Designing a minibinder against a bacterial 3-hydroxyacyl-ACP dehydratase

The surface covered by this binder was made up of a stretch of beta strand, a neighboring helix and several surrounding loops, with both oily and charged side chains among them. It belongs to a bacterial 3-hydroxyacyl-ACP dehydratase, an enzyme of fatty acid synthesis.

Target sequence: MSVAIEALIPHRPPMRWIDSLIDCTDTTATATAFFDAEHFAVANGVVSETALVECVAQTVAAALGQRARTRGHSGNAGIGNTGMLAAVSNFQIHSPVPAGKPLRIDVREVKRLGPMLMVTGTVSCDGELIASGELTLYA

Starting binder, 65 residues: GKTLNFKMKEEDLKEFKEELEKKGYNVFFSDLARFFLQALFAENKKEYEEKYEEGKKKFKEILKQ

Modelled complex:
Amino acid sequence: MSVAIEALIPHRPPMRWIDSLIDCTDTTATATAFFDAEHFAVANGVVSETALVECVAQTVAAALGQRARTRGHSGNAGIGNTGMLAAVSNFQIHSPVPAGKPLRIDVREVKRLGPMLMVTGTVSCDGELIASGELTLYA
Amino acid sequence: GKTLNFKMKEEDLKEFKEELEKKGYNVFFSDLARFFLQALFAENKKEYEEKYEEGKKKFKEILKQ
Repeated sequence: MSVAIEALIPHRPPMRWIDSLIDCTDTTATATAFFDAEHFAVANGVVSETALVECVAQTVAAALGQRARTRGHSGNAGIGNTGMLAAVSNFQIHSPVPAGKPLRIDVREVKRLGPMLMVTGTVSCDGELIASGELTLYA
Repeated sequence: GKTLNFKMKEEDLKEFKEELEKKGYNVFFSDLARFFLQALFAENKKEYEEKYEEGKKKFKEILKQ
């Protein structure tokens, strides 16, 4: 991946929470994230649970942007889409996440049904599964 | 562990997408999460419905219709 994450998604600091998209296929994507102790999504040294959900959502957005660029779309075409979160389903958080550790986010497309995109996502830290669940986006 | 669930009502989803497209806005999960965040942690159906409606009101205020 040679494109800055800011070209793939419209989020900017302090609301851009993934750092890079390190792999992207037609149906999968992997991103990295890092929250230092001063990040506003960190409380008492722990990354908030909603930040984990947001990391998955931003990874999906980045993958959509990267796939659009790969198909010959330029610039804002990869990030100008009106994707809306329609649902979060059974998003389980197995362990708290301390600040200061790199996170890996993996997403996989499950199904497309008209304007609905269903994906599964996982967040891991040091090879350990931290959270997993399903998101549905309306595009 | 915790389990988080959220589902936007279909009528609200269609309404909000139409309003955003009419205004030319782009919307991503983080914007919606801010307005519906409290509903993710509701302990019962009544609290969920109250937080959902509060989030919907806040989202409409941003759209300024």

Every structure and outcome here came from a model's predictions, and none was measured in an assay. A script chose the mutations, all of them in the binder, and each candidate was built on and compared with the best design so far, called the reference. The first reference was the starting design, which the model could not place on the target with confidence.

1. Leu32Ser, in the binder's second helix, left the ranking about where it was. It exchanged an oily side chain for a small polar one, but neither version settled into a reliable position, so there were no contacts to compare. The starting design remained the reference.

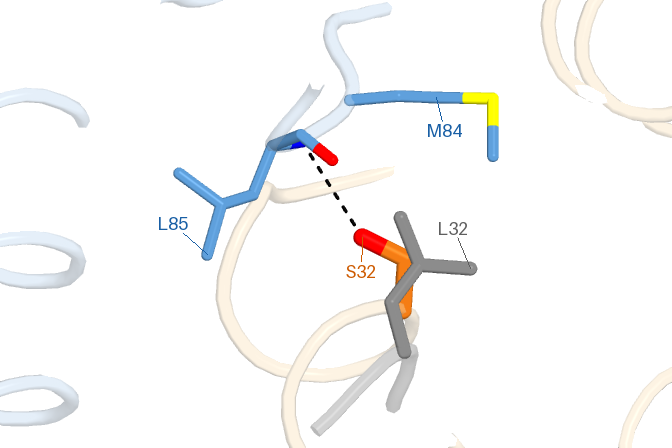
Leu32Ser near target Met84 and Leu85, with the old side chain in gray, the new one in orange and target residues in blue. Only one of the repeated predictions is pictured each time, with dashes for its possible hydrogen bonds; the discussion ignores those that don't recur across predictions.

2. Lys17Ile, in the first helix, made no appreciable difference to the ranking. A long, positively charged side chain gave way to a branched hydrophobic one, yet the binder's placement stayed uncertain. The mutation was not kept.

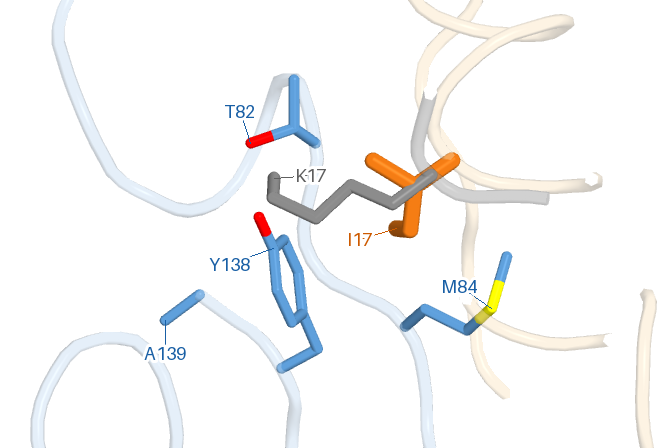
Lys17Ile with target Thr82, Met84, Tyr138 and Ala139.

3. Lys17Ile together with Ala33Glu was predicted to bind more tightly, and this candidate became the reference. The binder now had a definite position, with Ile17 resting against the target's Met84 and Tyr138, suitable partners for an oily side chain. Glu33, in the second helix, lay near the target's Glu54, a pairing of negative charges that would not explain a gain. Since Lys17Ile had done little alone, Glu33 appeared to make the difference, although it may have needed Ile17 to do so.

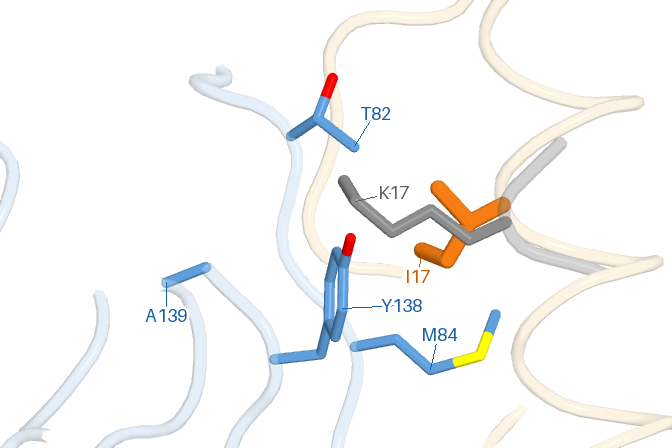
Lys17Ile in the double mutant, with target Thr82, Met84, Tyr138 and Ala139.

4. Leu37Met and Phe41Ser, both in the second helix, ranked better as a pair and were carried forward. Leu37 had touched the target's Thr50, and the longer, more flexible methionine reached Glu54 as well. Phe41 had lain against the target's Glu49 and Thr50, whereas serine made no lasting contact. Elsewhere, binder Leu4 picked up target Glu49, binder Phe6 met target Ala86 and binder Leu20 met target Met84, while binder Phe28 left target Ala61 and Leu137. Removing the bulky ring may have let the binder's strand settle closer, but neither mutation was tested alone.

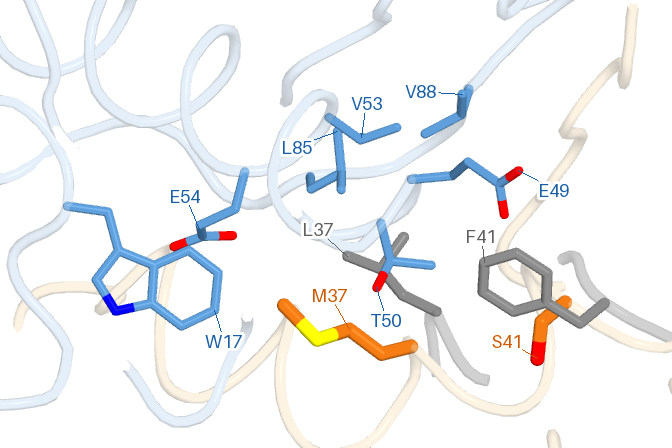
Leu37Met and Phe41Ser with target Trp17, Glu49, Thr50, Val53, Glu54, Leu85 and Val88.

5. Lys2Tyr with Phe29Glu ranked far worse, and the reference stood. Lys2, in the binder's strand, had formed a salt bridge with the target's Glu49 and a backbone hydrogen bond with its Ile93. Phe29, in the second helix, had nestled among the target's His11, Ala57, Gly83, Met84 and Leu137. With one mutation removing a positive charge and the other putting a negative one into a largely oily site, the model could no longer dock the binder reliably. This candidate alone could not show which mattered more.

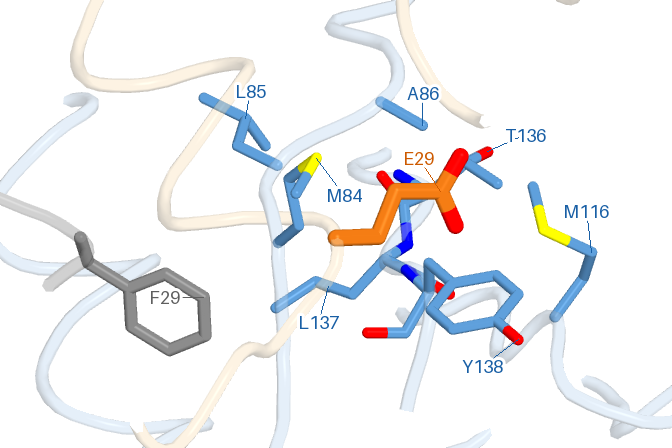
Phe29Glu, with the variant laid onto the earlier design's pose, beside target Met84, Leu85, Ala86, Met116, Thr136, Leu137 and Tyr138.

6. Arg34His and Leu40Asp were together expected to hurt badly, and both were discarded. In the second helix, Arg34 had leaned on the target's Met15, and Leu40 had covered its Thr50 and Val88. The variant had no dependable placement. Aspartate is costly to bury against nonpolar groups, which made it a plausible culprit, though the shorter histidine could also have contributed.

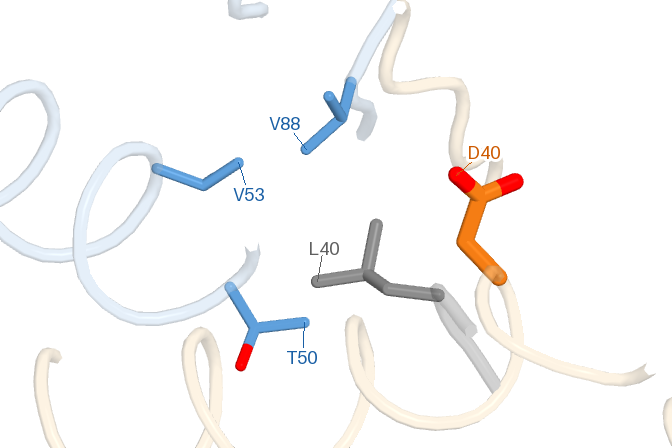
Leu40Asp, with the variant laid onto the earlier design's pose, beside target Thr50, Val53 and Val88.

7. Glu21Phe, in the first helix, was expected neither to help nor to hurt. The glutamate had only grazed the target's Tyr138, and the new ring found no consistent partner. Binder Glu33 gained a contact with target Leu85, to no evident benefit. Position 21 seemed too peripheral for a large hydrophobic group to pay off, and the reference was unchanged.

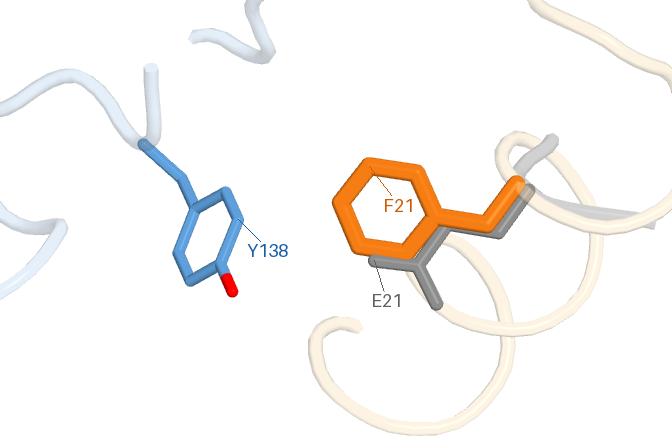
Glu21Phe with target Tyr138.

8. Gly1Val plus Ser30Arg ranked about level with the reference and was not adopted. At the binder's tip, glycine had just brushed the target's Ile93, while valine lay against its Gln92 and His94. In the second helix, Ser30 had fitted against the target's His11 and Met15, but the much larger arginine only skimmed Met15. Binder Leu4 also gained target Ile93. The gains and losses may have canceled, or each may have mattered little.

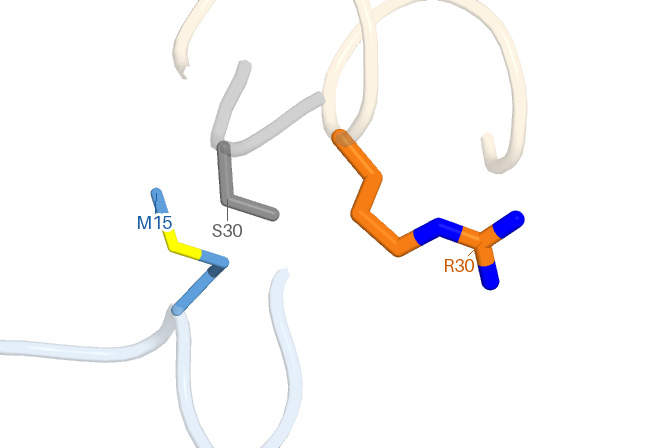
Ser30Arg near target Met15, with the old binder laid onto the new pose.

9. Phe29Glu, this time alone, was predicted to bind about as tightly as the reference, which stayed in place. The glutamate held none of the ring's contacts with target His11, Ala57, Gly83, Met84 and Leu137, so a residue that looked like an anchor proved dispensable in the model. That pointed to Lys2Tyr, alone or in combination, as the source of the collapse in candidate 5, perhaps through loss of the salt bridge to target Glu49.

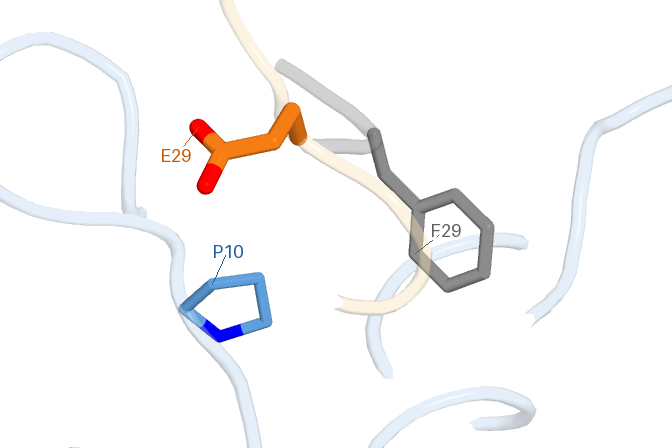
Phe29Glu near target Pro10, with the old binder laid onto the new pose.

10. Phe29Leu also had little effect on the ranking and was set aside. Leucine kept the contacts with the target's Gly83 and Met84 but gave up His11, Ala57 and Leu137. With aromatic, aliphatic and acidic side chains all faring alike, position 29 appeared to contribute little at this stage.

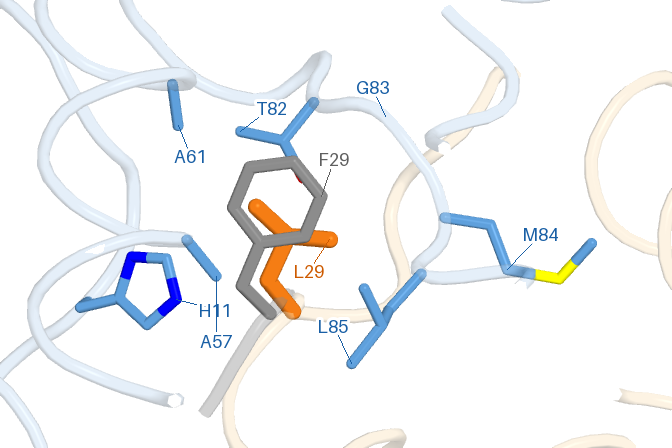
Phe29Leu with target His11, Ala57, Ala61, Thr82, Gly83, Met84 and Leu85.

11. The combination of Leu4Phe and Leu40Arg was predicted to bind much more weakly, and it was dropped. Leu4, in the binder's strand, had sat against the target's Glu49 and Phe91 and shared a backbone hydrogen bond with Phe91. Leu40 had covered target Thr50 and Val88. After the mutations, the binder's position was again unresolved. Both candidates with a charge at position 40 had now fared very poorly, suggesting a need for a nonpolar residue there. Each carried a second mutation, however, and here the larger ring could have crowded the strand pairing.

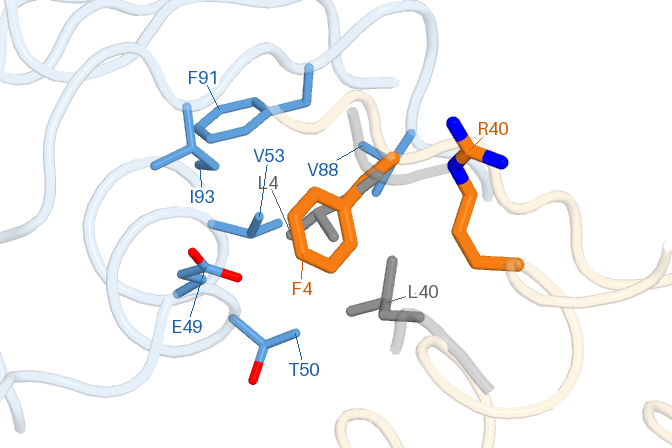
Leu4Phe and Leu40Arg with target Glu49, Thr50, Val53, Val88, Phe91 and Ile93.

12. Phe28Pro with Phe36Ile was expected to help, giving a new reference. Phe28, in the loop before the second helix, had touched the target's Pro10, and proline kept no regular contact. Within that helix, Phe36 had lacked a stable partner, whereas isoleucine met the target's Leu85. The binder also shifted: its Leu13 reached target Met116, its Leu20 and Tyr25 reached target Ile79, and its Met8 and Phe16 left target Met84. A better hydrophobic fit at 36 or a stiffer loop at 28 could account for the gain, and the two were not separated.

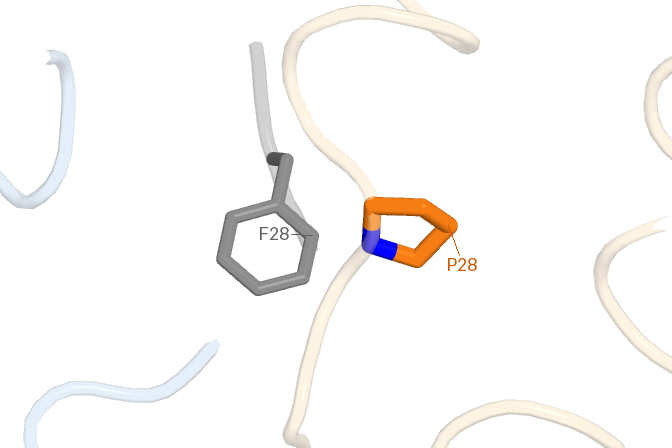
Phe28Pro, with the old binder laid onto the new pose and no target residue close enough to be drawn.

13. Leu13Trp and Tyr25Asn produced no clear change in rank, so neither was retained. In the first helix, Leu13 had contacted the target's Ala86, Met116 and Tyr138, and tryptophan held on to Met116 and Tyr138. In the following loop, Tyr25 had lain across target Gly78 and Ile79, while asparagine only brushed Ala77 and Gly78. These contacts seemed forgiving, unless the larger ring at 13 offset the loss at 25.

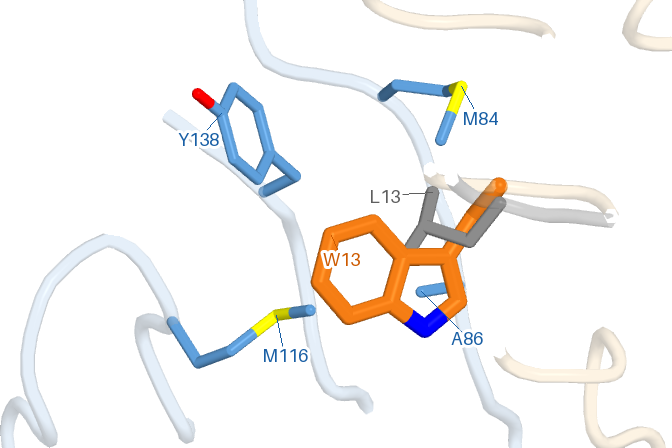
Leu13Trp with target Met84, Ala86, Met116 and Tyr138.

14. Glu33Gln ranked worse, leaving the reference as it was. In that reference, Glu33 hydrogen-bonded to the target's His11 while pressed against the like-charged Glu54. Glutamine removed the potential repulsion but lost the His11 bond, moving to target Met84 and Leu85 and bonding to the Leu85 backbone. The binder shifted too. Its Leu4 traded target Thr50 for Ile93, its Phe6 and Leu13 lost target Ala86 and Met116 respectively, and its Phe16 and Asp31 gained target Met84 and Met15. The carboxylate's bond to histidine may have been worth more than the nearby charge cost, a reading that also fitted the gain over alanine in candidate 3.

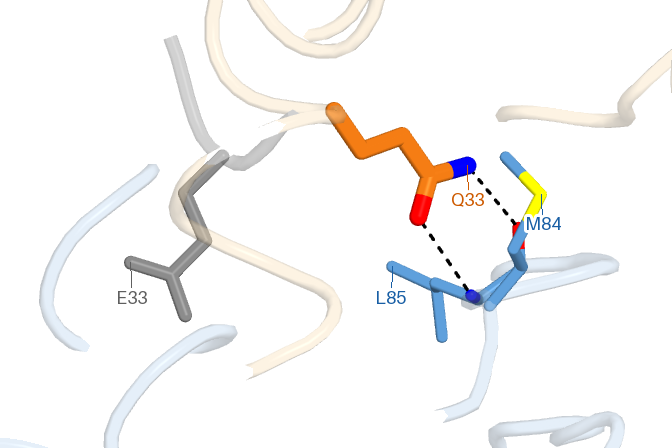
Glu33Gln near target Met84 and Leu85, with the old binder laid onto the new pose.

15. Met8Ile paired with Met37Lys was predicted to bind more weakly and was not carried forward. In the loop after the binder's strand, isoleucine preserved both the packing and the backbone hydrogen bond that Met8 had with target Ala86. Met37 had touched target Trp17 and Thr50, but lysine kept only Thr50. Binder Leu4 again traded target Thr50 for Ile93, while binder Phe6 lost target Ala86 and binder Leu20 lost target Ile79. Giving up a nonpolar contact with tryptophan was a plausible cause, though branching at position 8 might also have disturbed the strand.

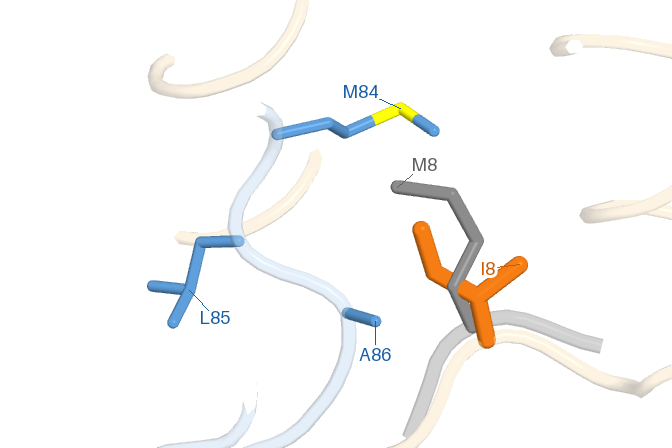
Met8Ile with target Met84, Leu85 and Ala86.

16. Val27Phe, in the loop between the first two helices, ranked far better and became the reference. Valine had hardly reached the target's Ile79, whereas the larger ring settled against Met84, and methionine side chains make good partners for aromatic rings. Binder Phe16 regained target Met84, binder Leu20 gained target Tyr138 and binder Tyr25 gained target Gly80. Meanwhile, binder Leu13 left target Ala86 and Met116, and binder Ile17 left target Met84. The single mutation appeared to complete a hydrophobic cluster around that methionine.

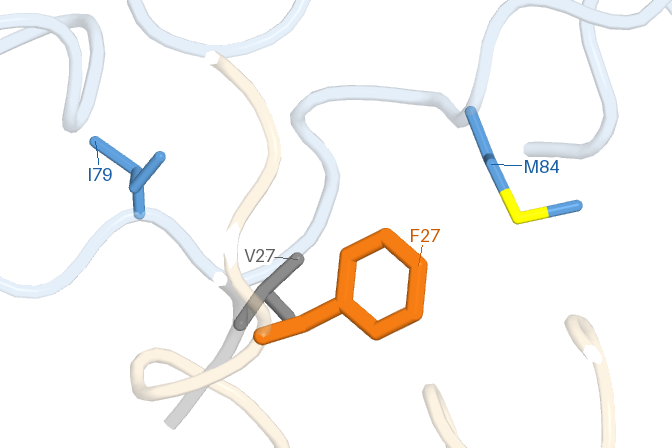
Val27Phe with target Ile79 and Met84.

Candidate 16 was the best design overall. It ranked far better than the start and had a confidently predicted interface, carrying Lys17Ile, Val27Phe, Phe28Pro, Ala33Glu, Phe36Ile, Leu37Met and Phe41Ser.

Final binder: GKTLNFKMKEEDLKEFIEELEKKGYNFPFSDLERFIMQALSAENKKEYEEKYEEGKKKFKEILKQ

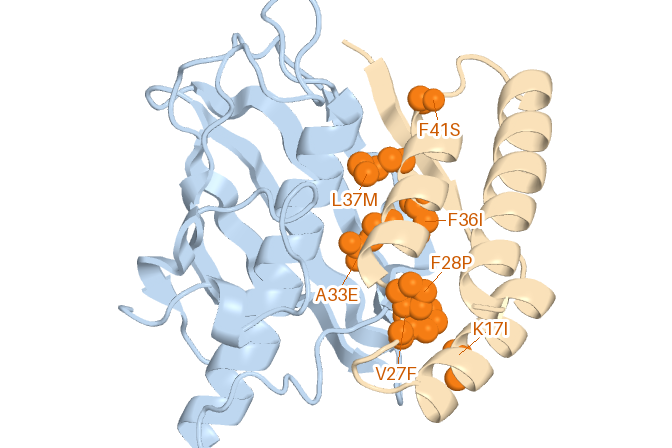
The whole final complex, with the target in pale blue, the binder in pale orange and side chains that differ from the start as orange spheres.

The predictions favored a binder that paired a strand with the target's own. Binder Lys2, Leu4, Phe6 and Met8 made backbone hydrogen bonds to target Ile93, Phe91, Val88 and Ala86, respectively, with the positive charge at position 2 meeting target Glu49. They also favored a hydrophobic cover for target Met84 and Tyr138, supplied by binder Phe16, Ile17, Leu20, Phe27 and Leu32, with the clearest evidence for an aromatic ring at 27.

Along the second helix, the predictions preferred glutamate at 33, bonded to target His11 despite nearby Glu54. They also leaned toward medium-sized nonpolar side chains: Ile36 against target Leu85, Met37 against target Met15, Trp17, Thr50 and Glu54, and Leu40 against target Val53 and Val88. Binder positions 21 and 29 were tolerant when tested. The clearest thing to avoid was glutamine at 33. Tyrosine at 2, lysine at 37 and either charge at 40 also looked unfavorable, although each was tried only alongside another mutation.